# Shaping a minibinder against a bacterial DUF4287 protein

We start with a 70-residue minibinder set against its target, a bacterial DUF4287 domain-containing protein.

Target sequence: MIRTMNIEAIERGIGRSWTEVEKFLASIDAKEKSHKEIAQALQDAGLAKDWWAQSATVAFEQLIGRRVPGQDCDGRFQTSASKTVAGTMDEARDKWVALIGTAEDFSGVGISRGPELSETDKWRYWRCGLADGSRVNVNIYEKAPGKSALSLQHEKLETPEQLDHWKSFWKATLGQLS

Starting design: MFWQYVFKLKMDYKNADDALEKAKKFLKKVKGIKNVKIEPPFVYFIADDGQKYRAGPNGKSLSIRQLVDD

Structure prediction before any mutation:
């Protein structure tokens, strides 16, 4: 299940061997640098950019045991779930709000901020913060006439063990929408 | 299946719609990426590893996620 970056794909994308990338990373003491610093250094040196600088940085972090798949660049984790329902995106938002009701917590973790609703022409948003410092976002849009999608992200989780729990929790919660 | 976080790409955009259009334009230029399609709120694509990915706006970035099996 845990995904390791494909080194051969990175080599093809940047036109350089992984050995050359490793020599550069050693030369800057990359093990002591943050993800952002490593990615920037690769770009500044002209060795990789954008997609490939990020891919190479993640690959290096995985090889030295510093990066678990699913972990973001600040050491926190996130997971997601989605559901498509009949109706407009306003109807989908209303169904979501009705489902969660006056909840004061999710799975025993209290709501510390929000929930808050917002919108643009094409989107409806629901956001809240939880007491453990994590946050939940739901993005709602019309997928097709008469069908809308709810895309949920649970971000800033502190441990990878929380991912399976929250993925299952939100999948079940979204599954209650009709 | 679920969408597992991979990394973020910095990208300046004005709103979600702008983010998706810029993401599509950018991803089409990345060697090995194909089948780039906007399906709001995301841009879906296949990378050179043959796996399905999506990009979505998140702050001043695009969050890149890969479709993985449970």
């Amino acid at each position: 299940m845990i995904r390791t970056m494909n080194i051969e794909a990175i080599e093809r994308g940047i036109g350089r061997s992984w050995t050359e990338v490793e020599k550069f990373l050693a030369s800057i003491d990359a093990k002591e640098k943050s993800h952002k610093e490593i990615a920037q250094a690769l770009q500044d040196a002209g060795l990789a950019k954008d997609w490939w600088a990020q891919s190479a940085t993640v690959a290096f972090e995985q090889l030295i045991g510093r990066r678990v798949p699913g972990q973001d660049c600040d050491g926190r984790f996130q997971t997601s779930a989605s559901k498509t329902v009949a109706g407009t995106m306003d109807e989908a938002r209303d169904k979501w709000v009705a489902l969660i009701g006056t909840a004061e917590d999710f799975s025993g973790v209290g709501i510390s901020r929000g929930p808050e609703l917002s919108e643009t022409d094409k989107w409806r948003y629901w956001r809240c913060g939880l007491a453990d410092g994590s946050r939940v976002n739901v993005n709602i849009y019309e997928k097709a006439p008469g069908k809308s999608a709810l895309s949920l992200q649970h971000e800033k989780l502190e441990t990878p063990e929380q991912l399976d729990h929250w993925k299952s929790f939100w999948k079940a919660t979204l599954g209650q929408l009709s | 299946m679920f969408w597992q976080y991979v990394f973020k790409l910095k990208m300046d955009y004005k709103n979600a719609d702008d983010a998706l259009e810029k993401a599509k334009k950018f991803l089409k230029k990345v060697k090995g990426i194909k089948n780039v399609k906007i399906e709001p709120p995301f841009v879906y694509f296949i990378a050179d590893d043959g796996q399905k990915y999506r990009a979505g706006p998140n702050g001043k970035s695009l969050s890149i996620r890969q479709l993985v099996d449970d």

The binder gathers F7, L9, L27, V30, I33, F45 and I64 around one target tryptophan, W51. Its first strand makes backbone hydrogen bonds to target R67 and S80, and its loop prolines P40 and P41 rest on target W123 and Y141.

All the structures here, and each variant's change in binding, are a model's estimates rather than measurements. Each trial makes one substitution in the baseline, the best design so far.

## The surface around target W51

We begin with F7Y in the binder's first strand, which is predicted to bind worse. F7 lies against target W51, Q54, S55 and V58, but with tyrosine the binder cannot be placed reliably. The added hydroxyl may lack room or a hydrogen-bonding partner, though there are no new contacts to confirm that.

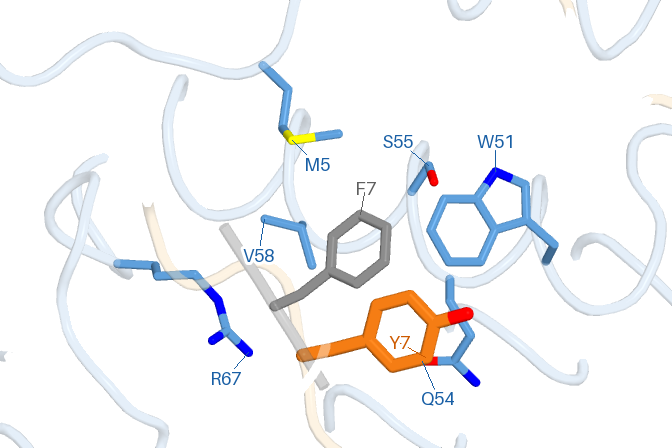
F7Y is shown with the old side chain gray, the new one orange, and target residues including W51, Q54, S55 and V58 blue. These views use one predicted model apiece and draw its polar contacts as dashes; a bond that most other predictions lack is treated as absent in the text.

With F26R, in the first helix, predicted binding is essentially unchanged. The ring's packing against target D50 becomes a salt bridge, while binder L9 loses touch with D50. It looks like an even trade, and F26 stays.

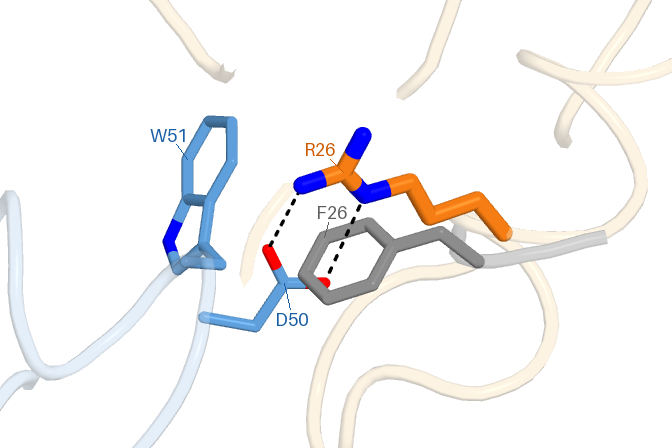
F26R is shown beside target D50 and W51.

The loop substitution V30F reduces predicted binding. Valine nestles against target W51 and W52, whereas the phenylalanine variant yields no dependable structure of the complex. Both side chains are hydrophobic, so the extra bulk is the likelier problem.

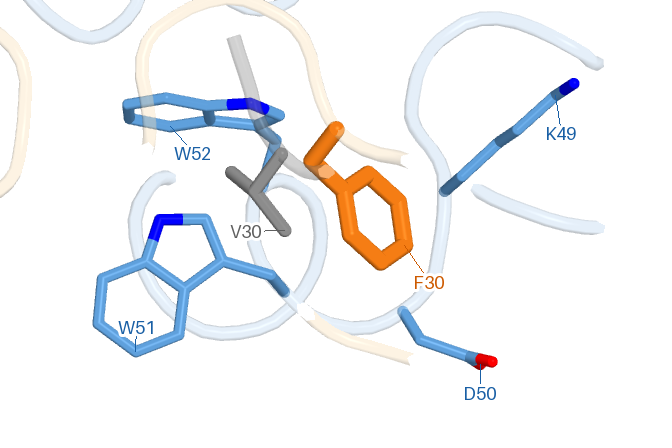
V30F appears with target K49, D50, W51 and W52.

## The binder's strands and the target's polar and aromatic patches

R65K, in the fifth strand, leaves predicted binding about where it was. Lysine keeps the positive charge, as well as the packing and hydrogen bond with target Q78, and adds a hydrogen bond to target Q153. Meanwhile binder V6 loses its backbone bond to target R67, perhaps offsetting the gain. The starting design remains the baseline.

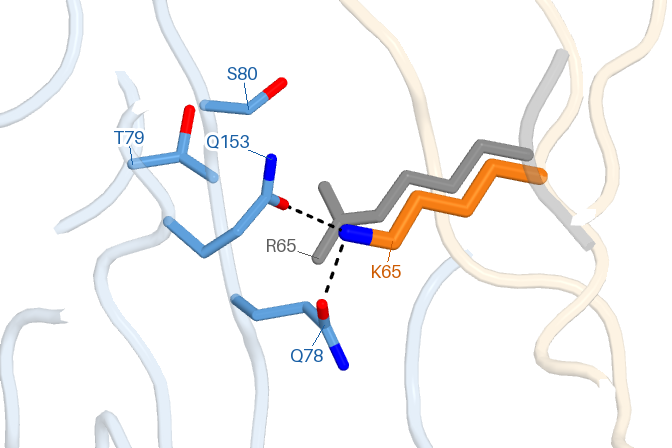
R65K is drawn with target Q78, T79, S80 and Q153.

Next comes A47M in the third strand, and it is predicted to bind better. Alanine hardly reaches target W51, but the longer, flexible methionine lies against both W51 and W52. Binder K31 also gains hydrogen bonds with target R12 and W52, although some packing on target D50 and A9 is lost. Fuller burial of the tryptophans plausibly explains the result, and M47 joins the baseline.

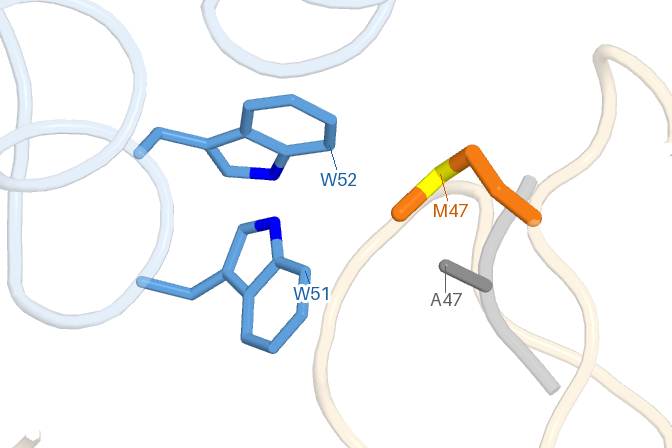
A47M is shown with target W51 and W52.

Back in the first strand, Y5V makes little difference to predicted binding. Tyrosine touches target Q71, D72 and Q78, and valine keeps the last two, with gains and losses elsewhere. The ring seems dispensable, but the baseline retains Y5.

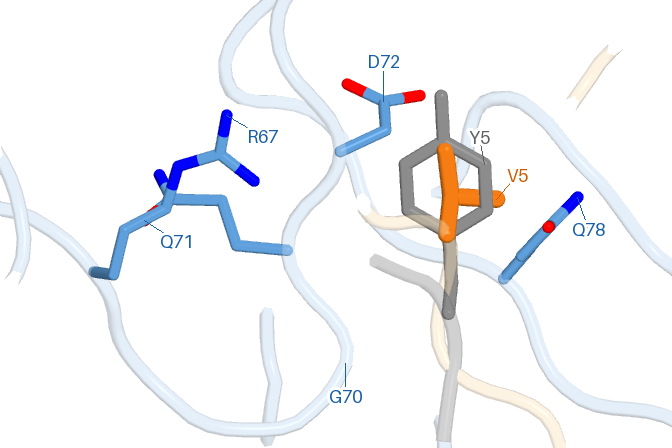
Y5V appears near target G70, Q71, D72 and Q78.

Predicted binding also holds steady with Q51E, in the binder's fourth strand. Glutamine lies against target R3 and hydrogen bonds to it, while glutamate forms a salt bridge instead. Charged groups are costly to pull from water, which may cancel the attraction. The substitution is not kept.

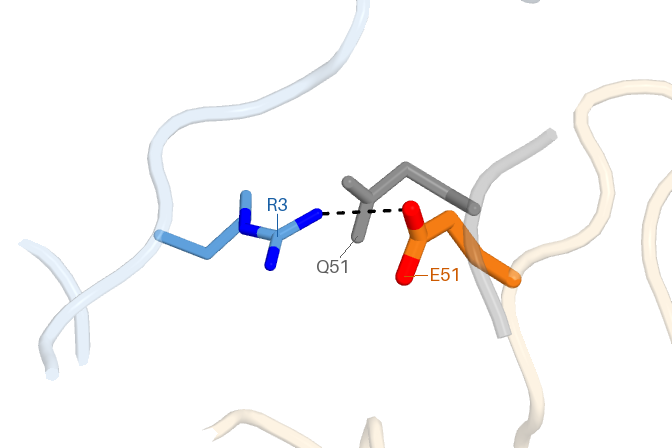
Binder Q51E is shown beside target R3.

The first-strand variant L9V is predicted to bind worse. Leucine reaches target W51 and Q54, but valine, one carbon shorter, only grazes Q54. Binder Y53 also comes away from W51, so poorer coverage of that tryptophan is a reasonable explanation.

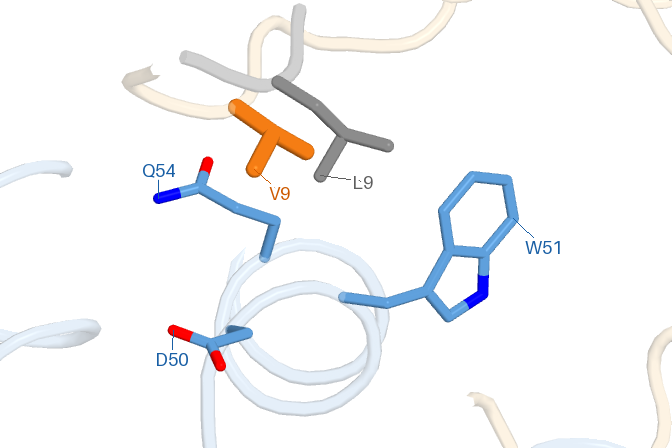
L9V is drawn with target D50, W51 and Q54.

For F42M, in the third strand, predicted binding is much the same. In this baseline, phenylalanine merely brushes target S151, and methionine brushes S151 and Q153. Neither packs firmly, which may be why the swap matters so little. F42 remains.

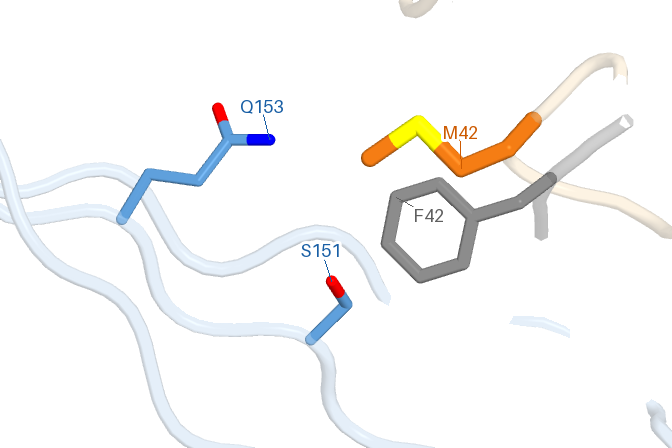
F42M appears with target S151 and Q153.

Returning to binder position 9, we find that L9F has no clear effect on predicted binding. Phenylalanine preserves the contacts with target W51 and Q54 and adds D50, while binder F26 slips off W51. Taken with the valine trial, this suggests that the position needs a minimum reach and gains little beyond it. Leucine stays.

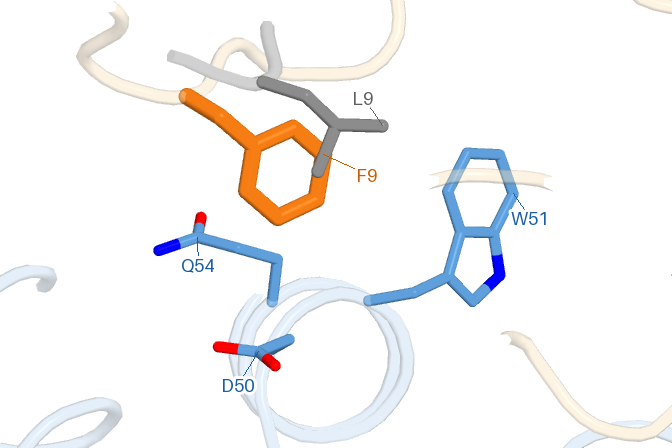
L9F is shown among target D50, W51 and Q54.

## The target's strands around Q153

With R65Q, the design is predicted to bind far better. Arginine's contacts with target Q78 give way to a hydrogen bond from glutamine to target Q153, and binder D17 gains one to target W123. Lysine also reached Q153, in an earlier baseline and without benefit, so that bond alone is an unlikely explanation. A shorter, uncharged side chain may suit this polar patch, though the contacts do not account for so large a gain. Q65 is carried forward.

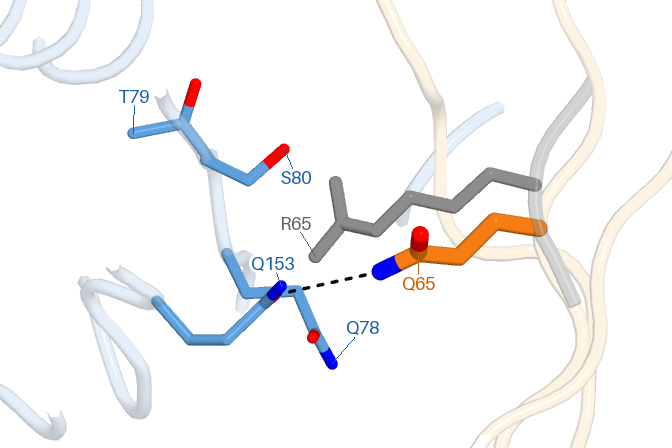
R65Q is drawn with target Q78, T79, S80 and Q153.

G56L, in the fourth strand, improves predicted binding. Glycine has no lasting contact with the target, whereas leucine rests against Q153 and presumably fills a gap. The binder's first helix also changes its contacts: A16 hydrogen bonds through its backbone to target W123, and D17 switches from W123 to target T120 and the D121 backbone. Binder P40 loses its bond to target Y141. The benefit may therefore not be purely local. L56 enters the baseline.

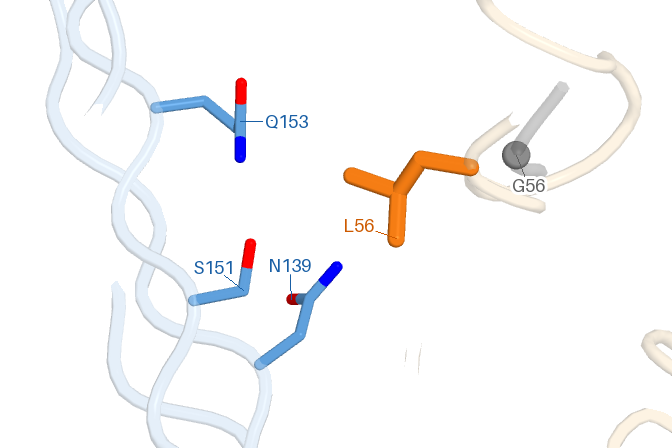
G56L appears with target N139, S151 and Q153.

## The hydrophobic core and the edges of the interface

Predicted binding is reduced by F45I, in the third strand. Both side chains touch target W51, so the local contact does not explain the drop, although a flat ring may fit tryptophan more closely than a branched chain. Farther away, binder A16 and D17 lose their new hydrogen bonds as P40 regains its own. The baseline keeps F45.

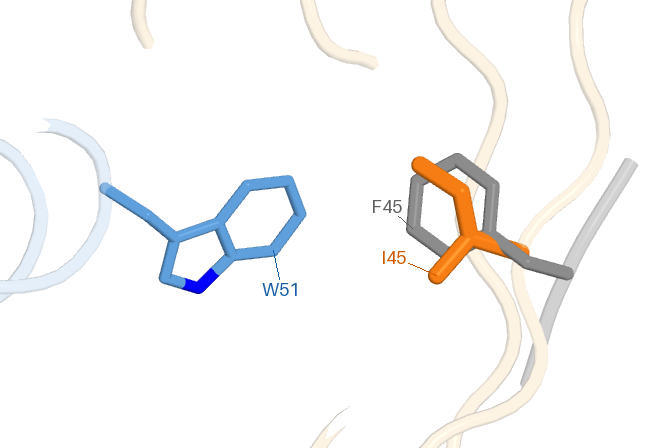
F45I is shown beside target W51.

S63E, in the fifth strand, is predicted to bind far worse. Serine only skims target Q78. Glutamate hydrogen bonds to it, but brings a negative charge close to target E155, and repulsion probably outweighs the new bond. The hydrogen bonds from binder A16 and D17 to target W123, T120 and D121 disappear here too, which may add to the cost.

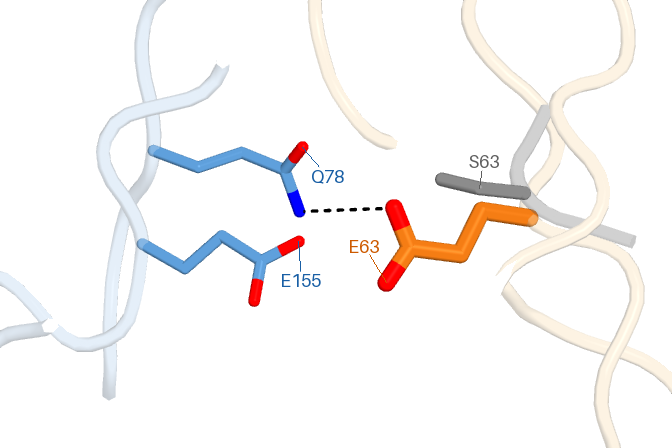
S63E is drawn with target Q78 and E155.

Near the binder's C terminus, D69E leaves predicted binding effectively unchanged. Neither acid makes a persistent contact from this loop, so the extra length apparently has nothing to act on. D69 is retained.

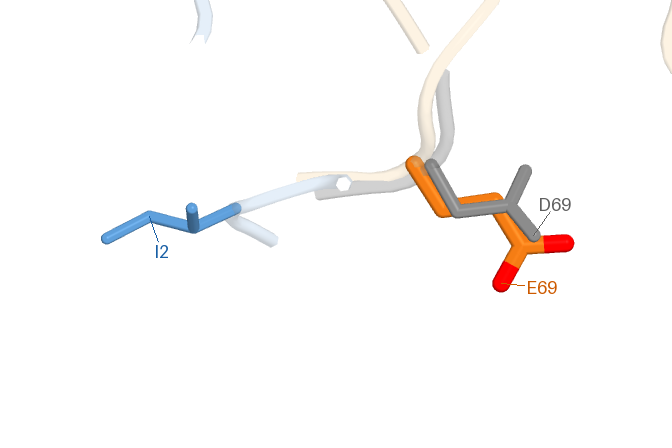
D69E appears with target I2.

The fourth-strand substitution Y53E is predicted to bind about as well as the baseline. Glutamate gives up most of tyrosine's contact with target W51. However, binder F26 picks up contact with that tryptophan, and binder D49 forms a salt bridge with target R3, which may compensate. Y53 stays.

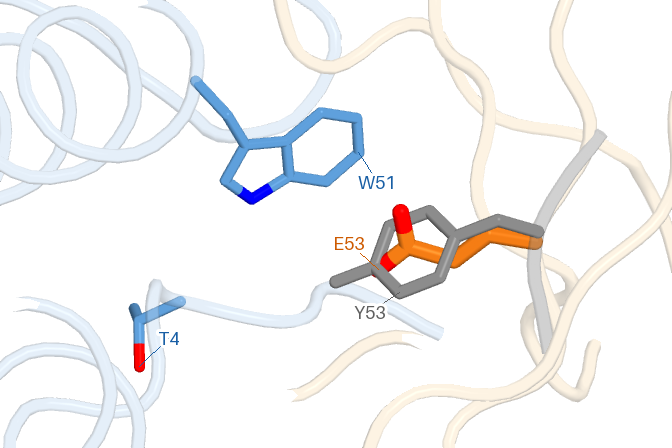
Y53E is shown with target T4 and W51.

With Q66S, in the fifth strand, predicted binding scarcely moves. Glutamine only grazes target R3 and serine has no stable contact, so there is probably little to lose. The baseline stands.

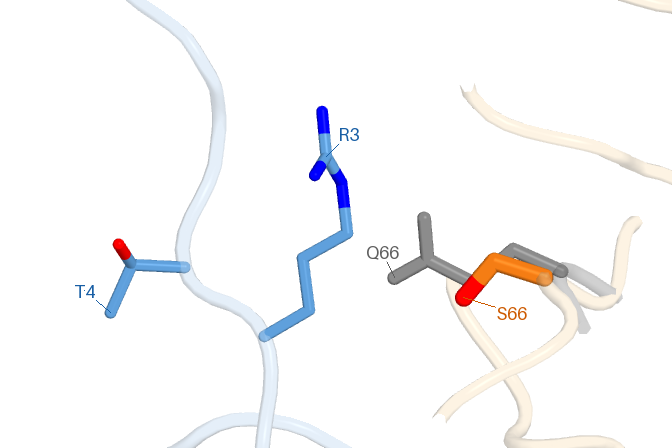
Q66S is drawn near target R3 and T4.

## The interface as a whole

The best design combines A47M, G56L and R65Q. It is predicted to bind far better than the start, and its interface is modelled with confidence.

Final design: MFWQYVFKLKMDYKNADDALEKAKKFLKKVKGIKNVKIEPPFVYFIMDDGQKYRALPNGKSLSIQQLVDD

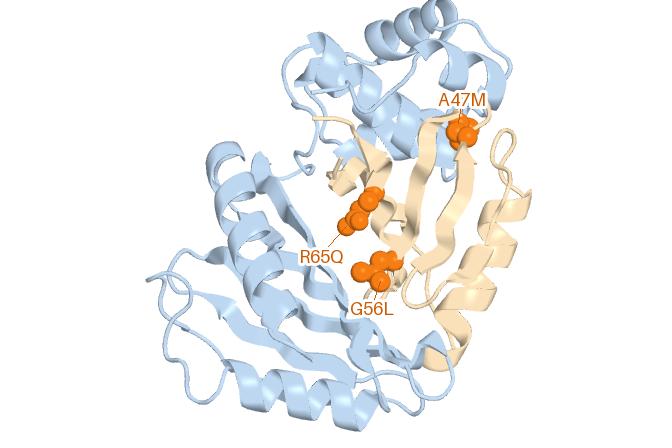
The final complex shows the target in pale blue and the binder in pale orange, with side chains that differ from the start as orange spheres.

The predictions favor a closely fitted hydrophobic shell around target W51 and W52. On the binder, that means phenylalanine at 7 and 45, a compact valine at 30, methionine at 47, and the reach of leucine or phenylalanine at 9. Facing target Q153, they favor a neutral glutamine at binder position 65 and a leucine at 56. Binder positions 5, 26, 42, 51, 53, 66 and 69 each tolerate the one alternative tried, and new salt bridges from 26 or 51 bring no clear predicted gain.

On the binder, the predictions argue against a hydroxyl on the ring at 7, a bulky ring at 30, a shorter side chain at 9, isoleucine at 45, a positive charge at 65 and, especially, glutamate at 63 beside the target's E155.